# Editing an antibody against a DUF695 protein

The target is a DUF695 domain-containing protein, and the sequence used here may be just one domain of it.

Target sequence: MSESGGETVGGGGEHAVIARYRLAQEGFGEPGDRAAVREVARVVADAVGRAGAGEFDGNEFGGGEAVLYAYGPDADALFAVMEAALRGLPFRPAHVILRYGSAADPTAAQVRLDL

The site spreads across several beta strands and onto neighboring helical and loop segments. It is rich in charged side chains of both signs, with aromatic and aliphatic ones among them. The binder is an antibody Fv, made of a heavy variable domain (VH) and a light one (VL).

Starting design: VH: QVQLVQSGAEVKKPGSSVKVSCKASGYTFASRFLSWVRQAPGQGLEYLGIIVPLNGITNYNEKFKGRVTITADKSTSTAYMELSSLRSEDTAVYYCARVNDPYGTWAGSPVVWGQGTMVTVSS VL: DVVMTQSPLSLPVTLGQPASISCRSSQSLVDSDGFNRLYWFQQRPGQSPRRLIYEPPPGSSGVPDRFSGSGSGTDFTLKISRVEAEDVGVYYCMQALQLPLTFGQGTKLEIK

The two are predicted to dock like this:
């Protein structure tokens, strides 16, 4: 098919790297824990930007969870840039989802990596 | 800077329709979900629906019984919410909001909000 | 639909004193991954709602450390350890476990 020849089914759309951490306290976590997450977010945002790997889309707290969001054309390249900083954050359990396509694409492959 | 800029206030008569626009900037529009939430005077927040701009798929709150239509135009990075058969109780501020990545579900939390559009329905 | 119930609906507080807002859901908000899909929003007078503790990329201010959240399952609490004038507004809890998203009725925090 000529129109779809440059894109793979299930590989279309923007890829994602989403890191999730269980905090020691429910809700928003402790101020010190939030500060640790914010510092990692700053490091990741800078690294992703300098590498041209995509965009860091911020962090959030809630439900006893911290989450960091990043997006780009290649989840493997994006995660490679982020990995060291993400593993340095000590909250556990923790995992990363690498999504190889849009959240709306049911055929997009996803890989879960425990940290 | 992620921004959502909505169209201006509207005054409508009962039985008519309104279409509110929400222009997005500062991110890849097609890759993130947008939701619509309204707030009637003196009342709380009420979910209307969500759209996936990449493919146009939507989910609507059944309370609106097919009166709401949400669309997206990727070429202009703009989403629209149309509410038909307006009633006086539809008087509210209407917000668009970008949703957290809803990994594994459609039920992501609104995080970046537009400034709101007041729609007044009066006879 | 999941019903979210807040109390109190009106909360007059003296500056510098603590405030506490309760939120209860009609069913557990614990997702299959073990996390609670419960979120809080602040709406200052004349402004759009703001998700508490979402922080866009560096350079943006976060929610002050005097705000804390607790709870699990069906019972949740938002606390402000020392209320300041800028905290005036309406606070909403919201569940994001399933569609439609549903909000509590809101708690109007005022300085008395």
């Amino acid at each position: 098919m000529s129109e779809s020849g440059g894109e793979t089914v299930g590989g279309g759309g923007e890829h994602a790297v989403i890191a999730r951490y269980r905090l020691a306290q429910e809700g928003f976590g402790e101020p010190g824990d939030r500060a640790a997450v914010r510092e990692v977010a700053r490091v990741v945002a800078d690294a992703v930007g300098r590498a041209g790997a995509g965009e860091f889309d911020g962090n959030e707290f809630g439900g006893g969870e911290a989450v960091l969001y990043a997006y780009g054309p290649d989840a493997d390249a994006l995660f490679a840039v982020m990995e060291a900083a993400l593993r340095g954050l000590p909250f556990r359990p923790a995992h990363v989802i690498l999504r190889y396509g849009s959240a709306a694409d049911p055929t997009a492959a996803q890989v879960r990596l425990d940290l | 800077q992620v921004q959502l800029v909505q169209s201006g206030a509207e005054v409508k008569k009962p039985g008519s329709s309104v279409k509110v626009s929400c222009k997005a900037s500062g991110y890849t529009f097609a890759s993130r979900f947008l939701s619509w939430v309204r707030q009637a005077p003196g009342q709380g927040l009420e979910y209307l629906g969500i759209i996936v701009p990449l493919n146009g798929i939507t989910n609507y709150n059944e309370k609106f019984k097919g009166r709401v239509t949400i669309t997206a135009d990727k070429s202009t990075s703009t989403a629209y919410m149309e509410l038909s058969s307006l009633r006086s109780e539809d008087t509210a501020v209407y917000y668009c909001a970008r949703v957290n990545d809803p990994y594994g579900t459609w039920a992501g939390s609104p995080v970046v909000w537009g400034q709101g559009t007041m729609v007044t329905v009066s006879s | 639909d999941v019903v979210m119930t807040q109390s109190p609906l009106s909360l007059p507080v003296t500056l510098g004193q603590p405030a506490s807002i309760s939120c209860r859901s009609s069913q557990s908000l614990v997702d299959s991954d073990g996390f609670n899909r419960l979120y809080w929003f602040q709406q200052r007078p004349g402004q759009s709602p703001r998700r508490l503790i979402y922080e866009p990329p560096p350079g943006s201010s976060g929610v002050p450390d005097r705000f804390s959240g607790s709870g699990s399952g069906t019972d949740f609490t938002l606390k402000i350890s020392r209320v300041e004038a800028e905290d005036v507004g309406v606070y909403y809890c919201m569940q994001a476990l399933q569609l439609p998203l549903t909000f509590g009725q809101g708690t109007k925090l005022e300085i008395k």

All structures and binding outcomes here come from computation, and none has been measured. Numbering runs sequentially along each chain, without an antibody numbering scheme. Binder residues carry a VH or VL label, and unlabeled residues belong to the target.

At the start, VH meets the strands around D57, Y69 and R99, along with the loop holding A103 and A104. VL reaches R22 and E65 through CDR-L1, while CDR-L2 and the nearby framework lie along the strand from F56 to F61. Each trial edits the best design so far, called the reference, and is compared with it.

## The heavy-chain loops and the edge of CDR-L1

Trial 1 combines VH F33Y with VL N36H. The VH phenylalanine rests against A103 and A104, while the VL asparagine only grazes E26 and G63. The result is a large predicted gain, and both edits enter the reference.

VH Y33 keeps the alanine contacts and adds a hydrogen bond to the backbone of A103, whereas VL H36 just brushes G63. A hydroxyl that anchors an already well-placed ring is a plausible explanation, but neither edit is tested alone.

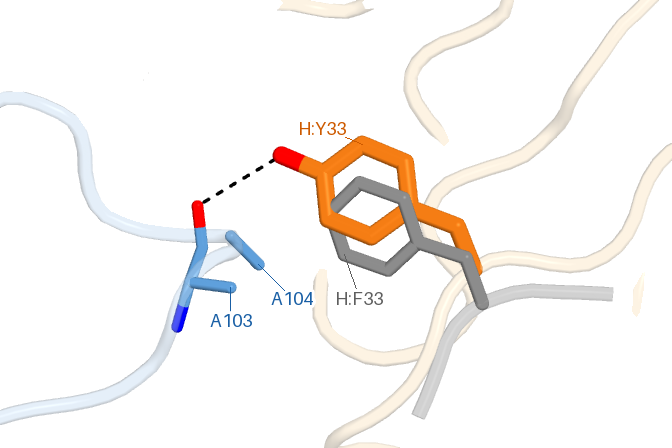
VH F33Y beside target A103 and A104, with the old side chain in gray, the new one in orange and target residues in blue. Only one of the repeated predictions is pictured each time, with dashes for its possible hydrogen bonds; the text goes by what most predictions agree on, which may be fewer bonds.

Trial 2 makes VH R32H and VH V52L. The arginine forms a salt bridge with D57 and leans on Y71, and the valine contacts A104. Predicted affinity is about the same, so the reference stays.

VH H32 keeps the Y71 contact and exchanges the salt bridge for a hydrogen bond to E14. VH L52 only skims S102 through A104. Elsewhere, VH N55 loses its hydrogen bond to the A104 backbone and VL H36 gains one to E26. These gains and losses may roughly cancel.

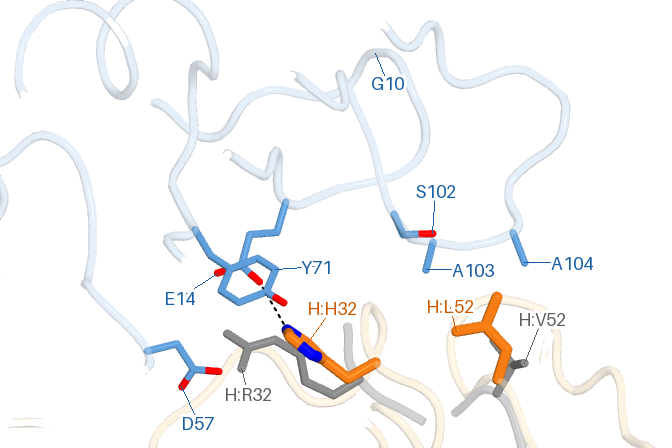
VH R32H and VH V52L, with target residues including E14, D57, Y71 and A104.

Trial 3 is VH N100T, in CDR-H3, where the asparagine hydrogen-bonds to E60 and sits against Y69. This design is expected to be a stronger binder and becomes the reference.

VH T100 still touches Y69 but gives up the bond to E60, and VL S60 gains contact with R38. The compact, branched threonine may fit this spot better, though the contacts do not clearly explain the gain.

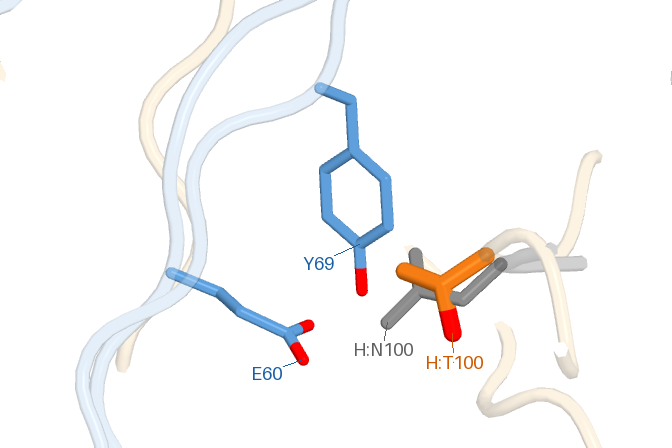
VH N100T next to target E60 and Y69.

## Around the F56 to F61 strand

Trial 4 pairs VL D33G with VL Y54N. The aspartate, in CDR-L1, forms salt bridges with R20 and R112, and its backbone bonds to R22. The tyrosine, a framework residue just before CDR-L2, hydrogen-bonds to the D57 backbone and touches N59. Predicted affinity is far lower, and the edits are dropped.

VL G33 offers only a backbone hydrogen bond to R20, and VL N54 touches F61 without reaching D57. Nearby, VL R51 and VL I53 lose their hydrogen bonds to the F61 backbone. The missing charge and the looser hold on the strand could both contribute.

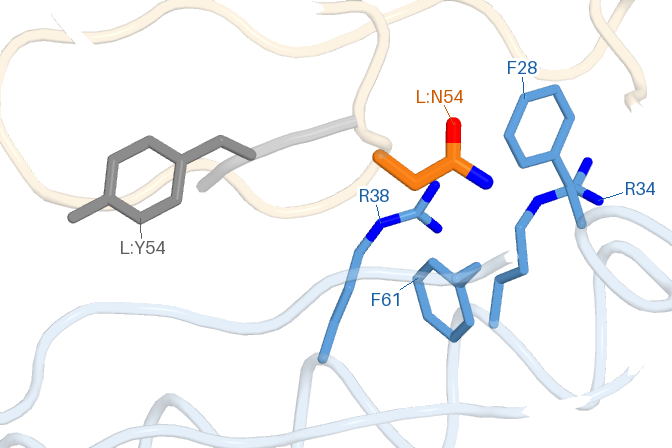
VL Y54N with target F28, R34, R38 and F61, the old binder overlaid on the new pose.

Trial 5 brings together VH G104I and VL Y54S. The CDR-H3 glycine has only a faint contact with Q110, and the tyrosine again starts out engaging D57 and N59. The pair gives a much poorer predicted binder and is not kept.

VH I104 scarcely reaches R20. VL S54 contacts E60, but the bond to D57 is gone, as are the same bonds to the F61 backbone. This repetition suggests that VL Y54 helps seat its neighbors, although the bulk added in VH may carry its own cost.

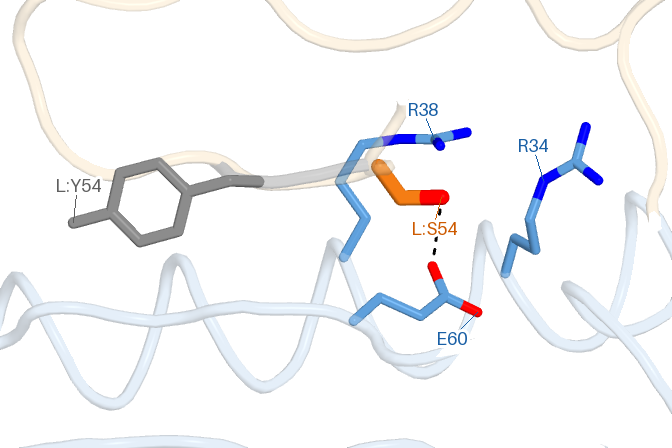
VL Y54S with target R34, R38 and E60, the old binder overlaid on the new pose.

Trial 6 makes VH T100Y and VL E55D. The threonine lies against Y69. The CDR-L2 glutamate forms a salt bridge with R38, touches F61 and hydrogen-bonds to N59 through both backbone and side chain. Together the edits are expected to hurt greatly, and the reference is unchanged.

VL D55 preserves the salt bridge and hydrogen bonds, though not the F61 contact. VH Y100 gains a bond to the D57 backbone, but its neighbor VH D101 loses its hold on Y69 and Y71. The large ring may be crowding CDR-H3, though this trial cannot separate the edits.

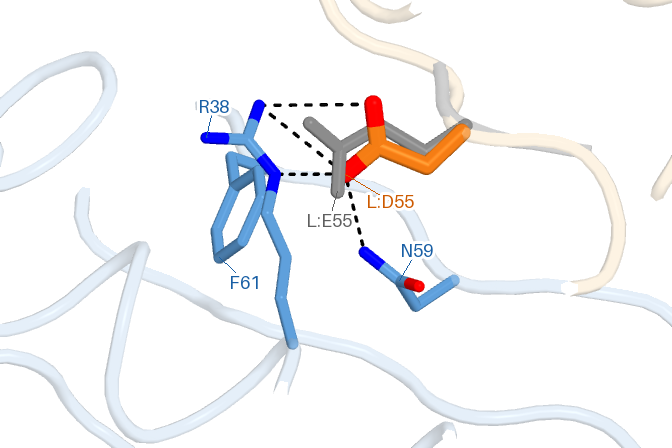
VL E55D beside target R38, N59 and F61.

## The strand face under CDR-H3 and CDR-L1

Trial 7 is VH Y103M. This CDR-H3 tyrosine covers I18, R20 and I97 and hydrogen-bonds to R20. Predicted binding is essentially unchanged, so the reference keeps its tyrosine.

VH M103 covers the same residues without the hydrogen bond. Methionine is long, flexible and nonpolar, which suggests that covering this patch matters more than bonding to it.

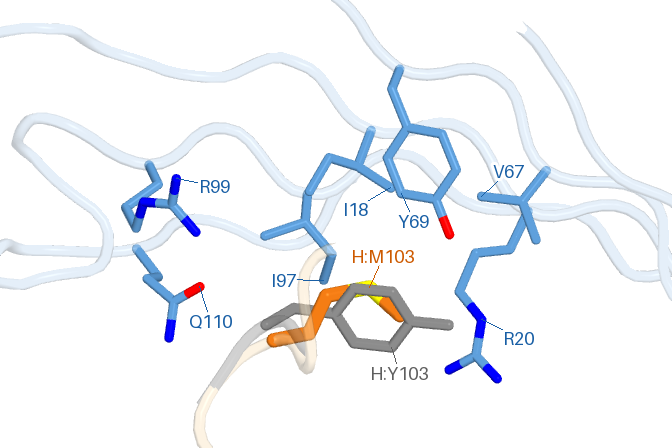
VH Y103M among target residues including I18, R20 and I97.

Trial 8 combines VH N55Y with VH D101P. The CDR-H2 asparagine hydrogen-bonds to the A104 backbone. The aspartate lies against I18 and Y69, hydrogen-bonds to Y71 and forms a salt bridge with R99. A large predicted loss follows, and neither edit is carried forward.

VH Y55 rests on S102, A104 and D105, while VH P101 retains only a glancing contact with I18. Salt bridges from VL D31 to R20 and from VL D33 to R112 also disappear. Proline cannot replace the carboxylate's polar interactions, a likely cost, though the other edit may share the blame.

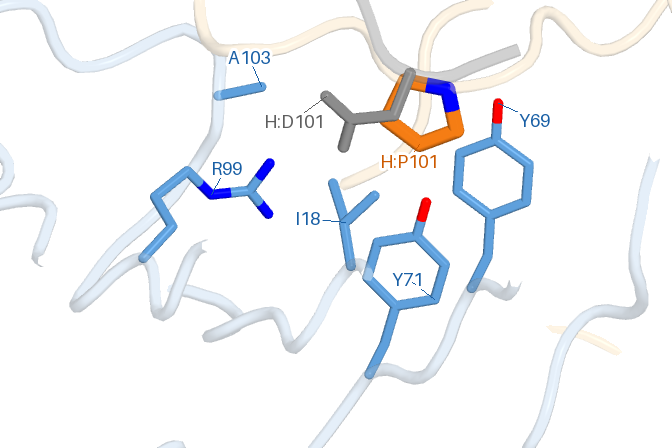
VH D101P with target I18, Y69, Y71, R99 and A103.

Trial 9 is VL F35E, in CDR-L1. The phenylalanine spreads over R20, Y21, R22, G64 and E65. The edited design is expected to be a much weaker binder and is set aside.

VL E35 gains a salt bridge with R22, but loses most of the ring's contacts and puts a negative charge beside E65. VL D31 also loses its bridge to R20. Despite the arginines, this spot seems to favor a broad, uncharged surface over an acid.

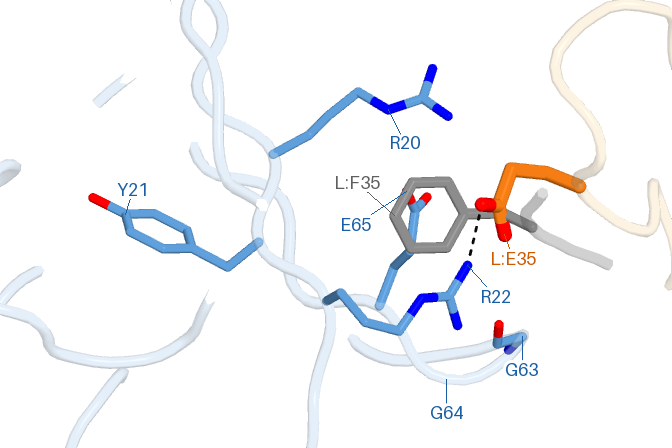
VL F35E with target R20 through R22 and G63 through E65.

Trial 10 makes VH T100Y alone, replacing the threonine that contacts Y69. Predicted affinity is far lower, and the threonine stays.

The modelled complex is too uncertain for its contacts to be read. Still, this edit is enough for a large predicted loss, so trial 6 says little against VL E55D. Limited room at VH position 100 would fit the results for threonine, asparagine and tyrosine alike.

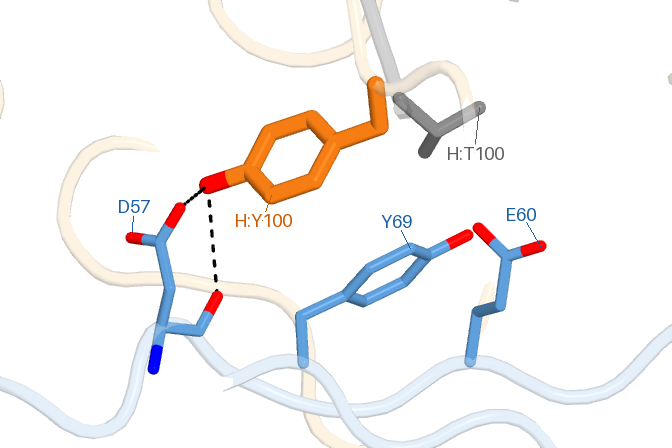
VH T100Y with target D57, E60 and Y69.

Trial 11 is VH D101A, at the aspartate that engages I18, Y69, Y71 and R99. The design is a far poorer predicted binder, so the reference holds.

VH A101 makes only light contact with I18 and Y69, with no bond to Y71 or R99. The CDR-L1 salt bridges lost in trial 8 vanish here too. Since alanine does this without proline's backbone constraints, the missing aspartate side chain is the likely common cause.

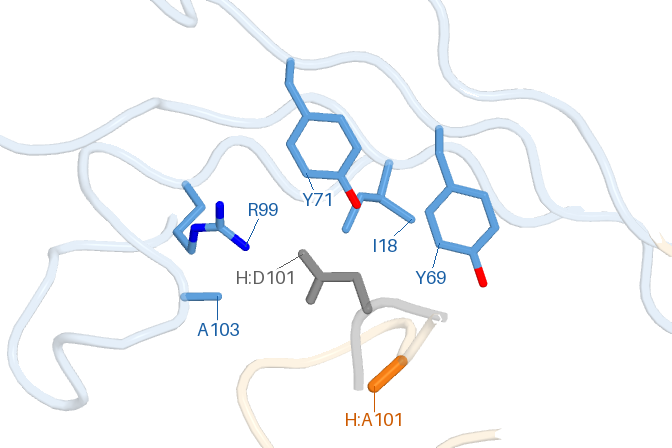
VH D101A with target I18, Y69, Y71, R99 and A103.

Trial 12 pairs VH Y27N with VH Y103E. The first tyrosine, in CDR-H1, has no consistent contact with the target, while the second covers I18, R20 and I97. The outcome is a large predicted loss, and both edits are discarded.

VH N27 just grazes E55. VH E103 forms a salt bridge with R20 but leaves the isoleucines that methionine could still cover. Lost nonpolar contact is a reasonable explanation, although VH Y27N could also disturb the shape of its own loop.

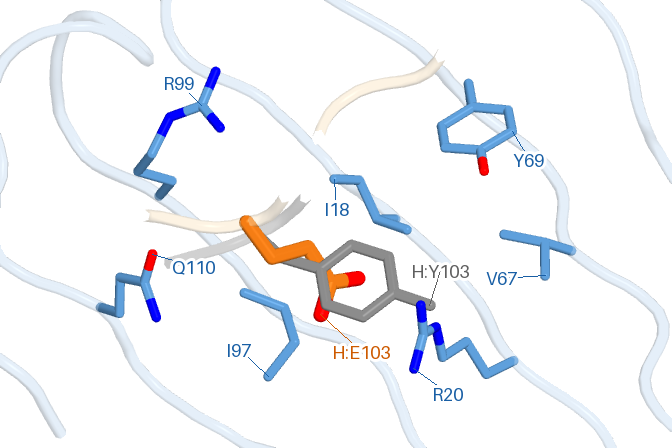
VH Y103E among target residues including I18, R20 and I97.

Trial 13 combines VH Y103M with VL F35D. Both original rings touch R20, with the tyrosine extending to I18 and I97 and the phenylalanine to Y21, R22, G64 and E65. These edits are expected to hurt badly and are not kept.

VH M103 still contacts the isoleucines, but VL D35 is left against the like-charged E65. VL D31 and VL D33 lose their salt bridges as well. Because the methionine alone changes little, VL F35D is the likely cause, echoing glutamate at that position.

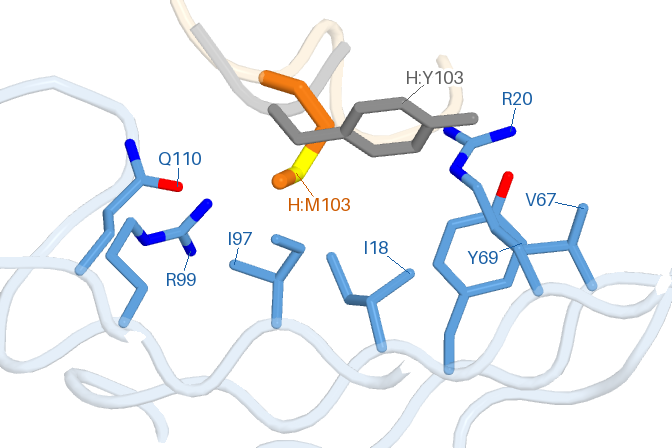
VH Y103M with target residues including I18, R20 and I97.

## CDR-L2, its framework and CDR-H1

Trial 14 is VL P56I, in CDR-L2, where the proline makes only slight contact with G58. The edit is expected to help, and it joins the reference.

VL I56 sits against D57 and G58. VL Y54 gains contact with G58 and E60, and VL L52 with F28, while VL P57 lets go of F56 through G58. Replacing the rigid proline with a larger nonpolar residue probably lets this segment settle more favorably along the strand.

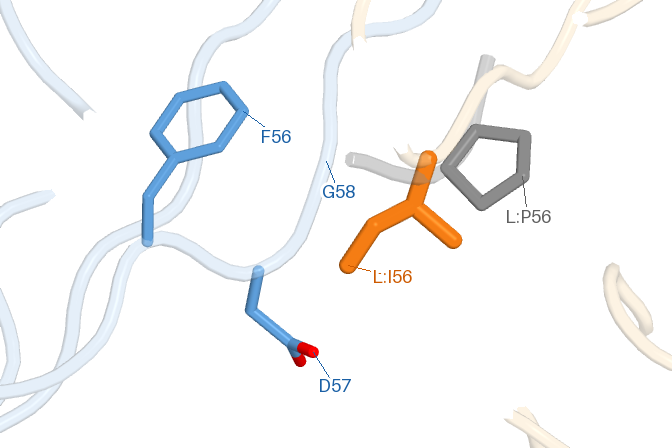
VL P56I beside target F56, D57 and G58.

Trial 15 makes VH Y33L and VL Y54H. The VH tyrosine touches A103 and bonds to its backbone. The VL tyrosine bonds to the D57 backbone and now lies against G58 and E60. Predicted affinity is much lower, leaving the reference in place.

VH L33 hardly reaches A103, and VL H54 keeps only the E60 contact. VL R51 also loses its bond to the F61 backbone. Neither replacement reproduces the tyrosine's hydrogen bond to the target backbone, so either or both could account for the loss.

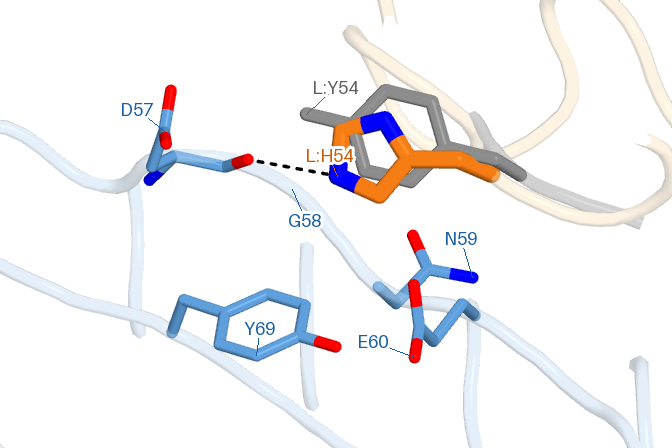
VL Y54H with target D57 through E60 and Y69.

## The whole interface

The best design is the one from trial 14, carrying VH F33Y, VH N100T, VL N36H and VL P56I. It is a far better predicted binder than the start, and its interface is modelled with confidence.

Final design: VH: QVQLVQSGAEVKKPGSSVKVSCKASGYTFASRYLSWVRQAPGQGLEYLGIIVPLNGITNYNEKFKGRVTITADKSTSTAYMELSSLRSEDTAVYYCARVTDPYGTWAGSPVVWGQGTMVTVSS VL: DVVMTQSPLSLPVTLGQPASISCRSSQSLVDSDGFHRLYWFQQRPGQSPRRLIYEIPPGSSGVPDRFSGSGSGTDFTLKISRVEAEDVGVYYCMQALQLPLTFGQGTKLEIK

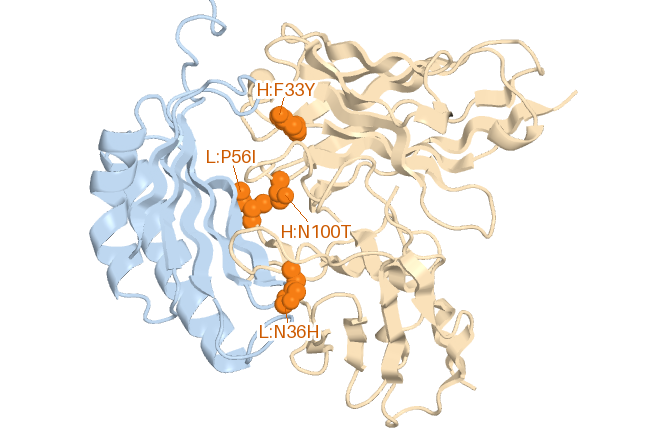
The final complex, with the target in pale blue, the binder in pale orange and side chains that differ from the start as orange spheres.

On the target's strand face, the predictions favor an aspartate at VH 101 to engage R99 and Y71, beside a compact threonine at VH 100. VH 103 appears to need nonpolar bulk over I18 and I97, from tyrosine or methionine. VL 35 does better with phenylalanine than with an acid, while VL D31 and VL D33 supply the negative charge for R20 and R112.

Along the F56 to F61 strand, they favor isoleucine over proline at VL 56, with VL I53 and VL E55 pairing backbone to backbone with the target. Tyrosines at VL 54 and VH 33, each bonding to target backbone, also look worth keeping, though that evidence comes only from paired edits.

The predictions argue against a bulky ring at VH 100, removing the aspartate at VH 101, and placing an acid at VL 35 next to target E65. More broadly, designs that trade a well-seated ring for a salt bridge to a target arginine are expected to bind more weakly.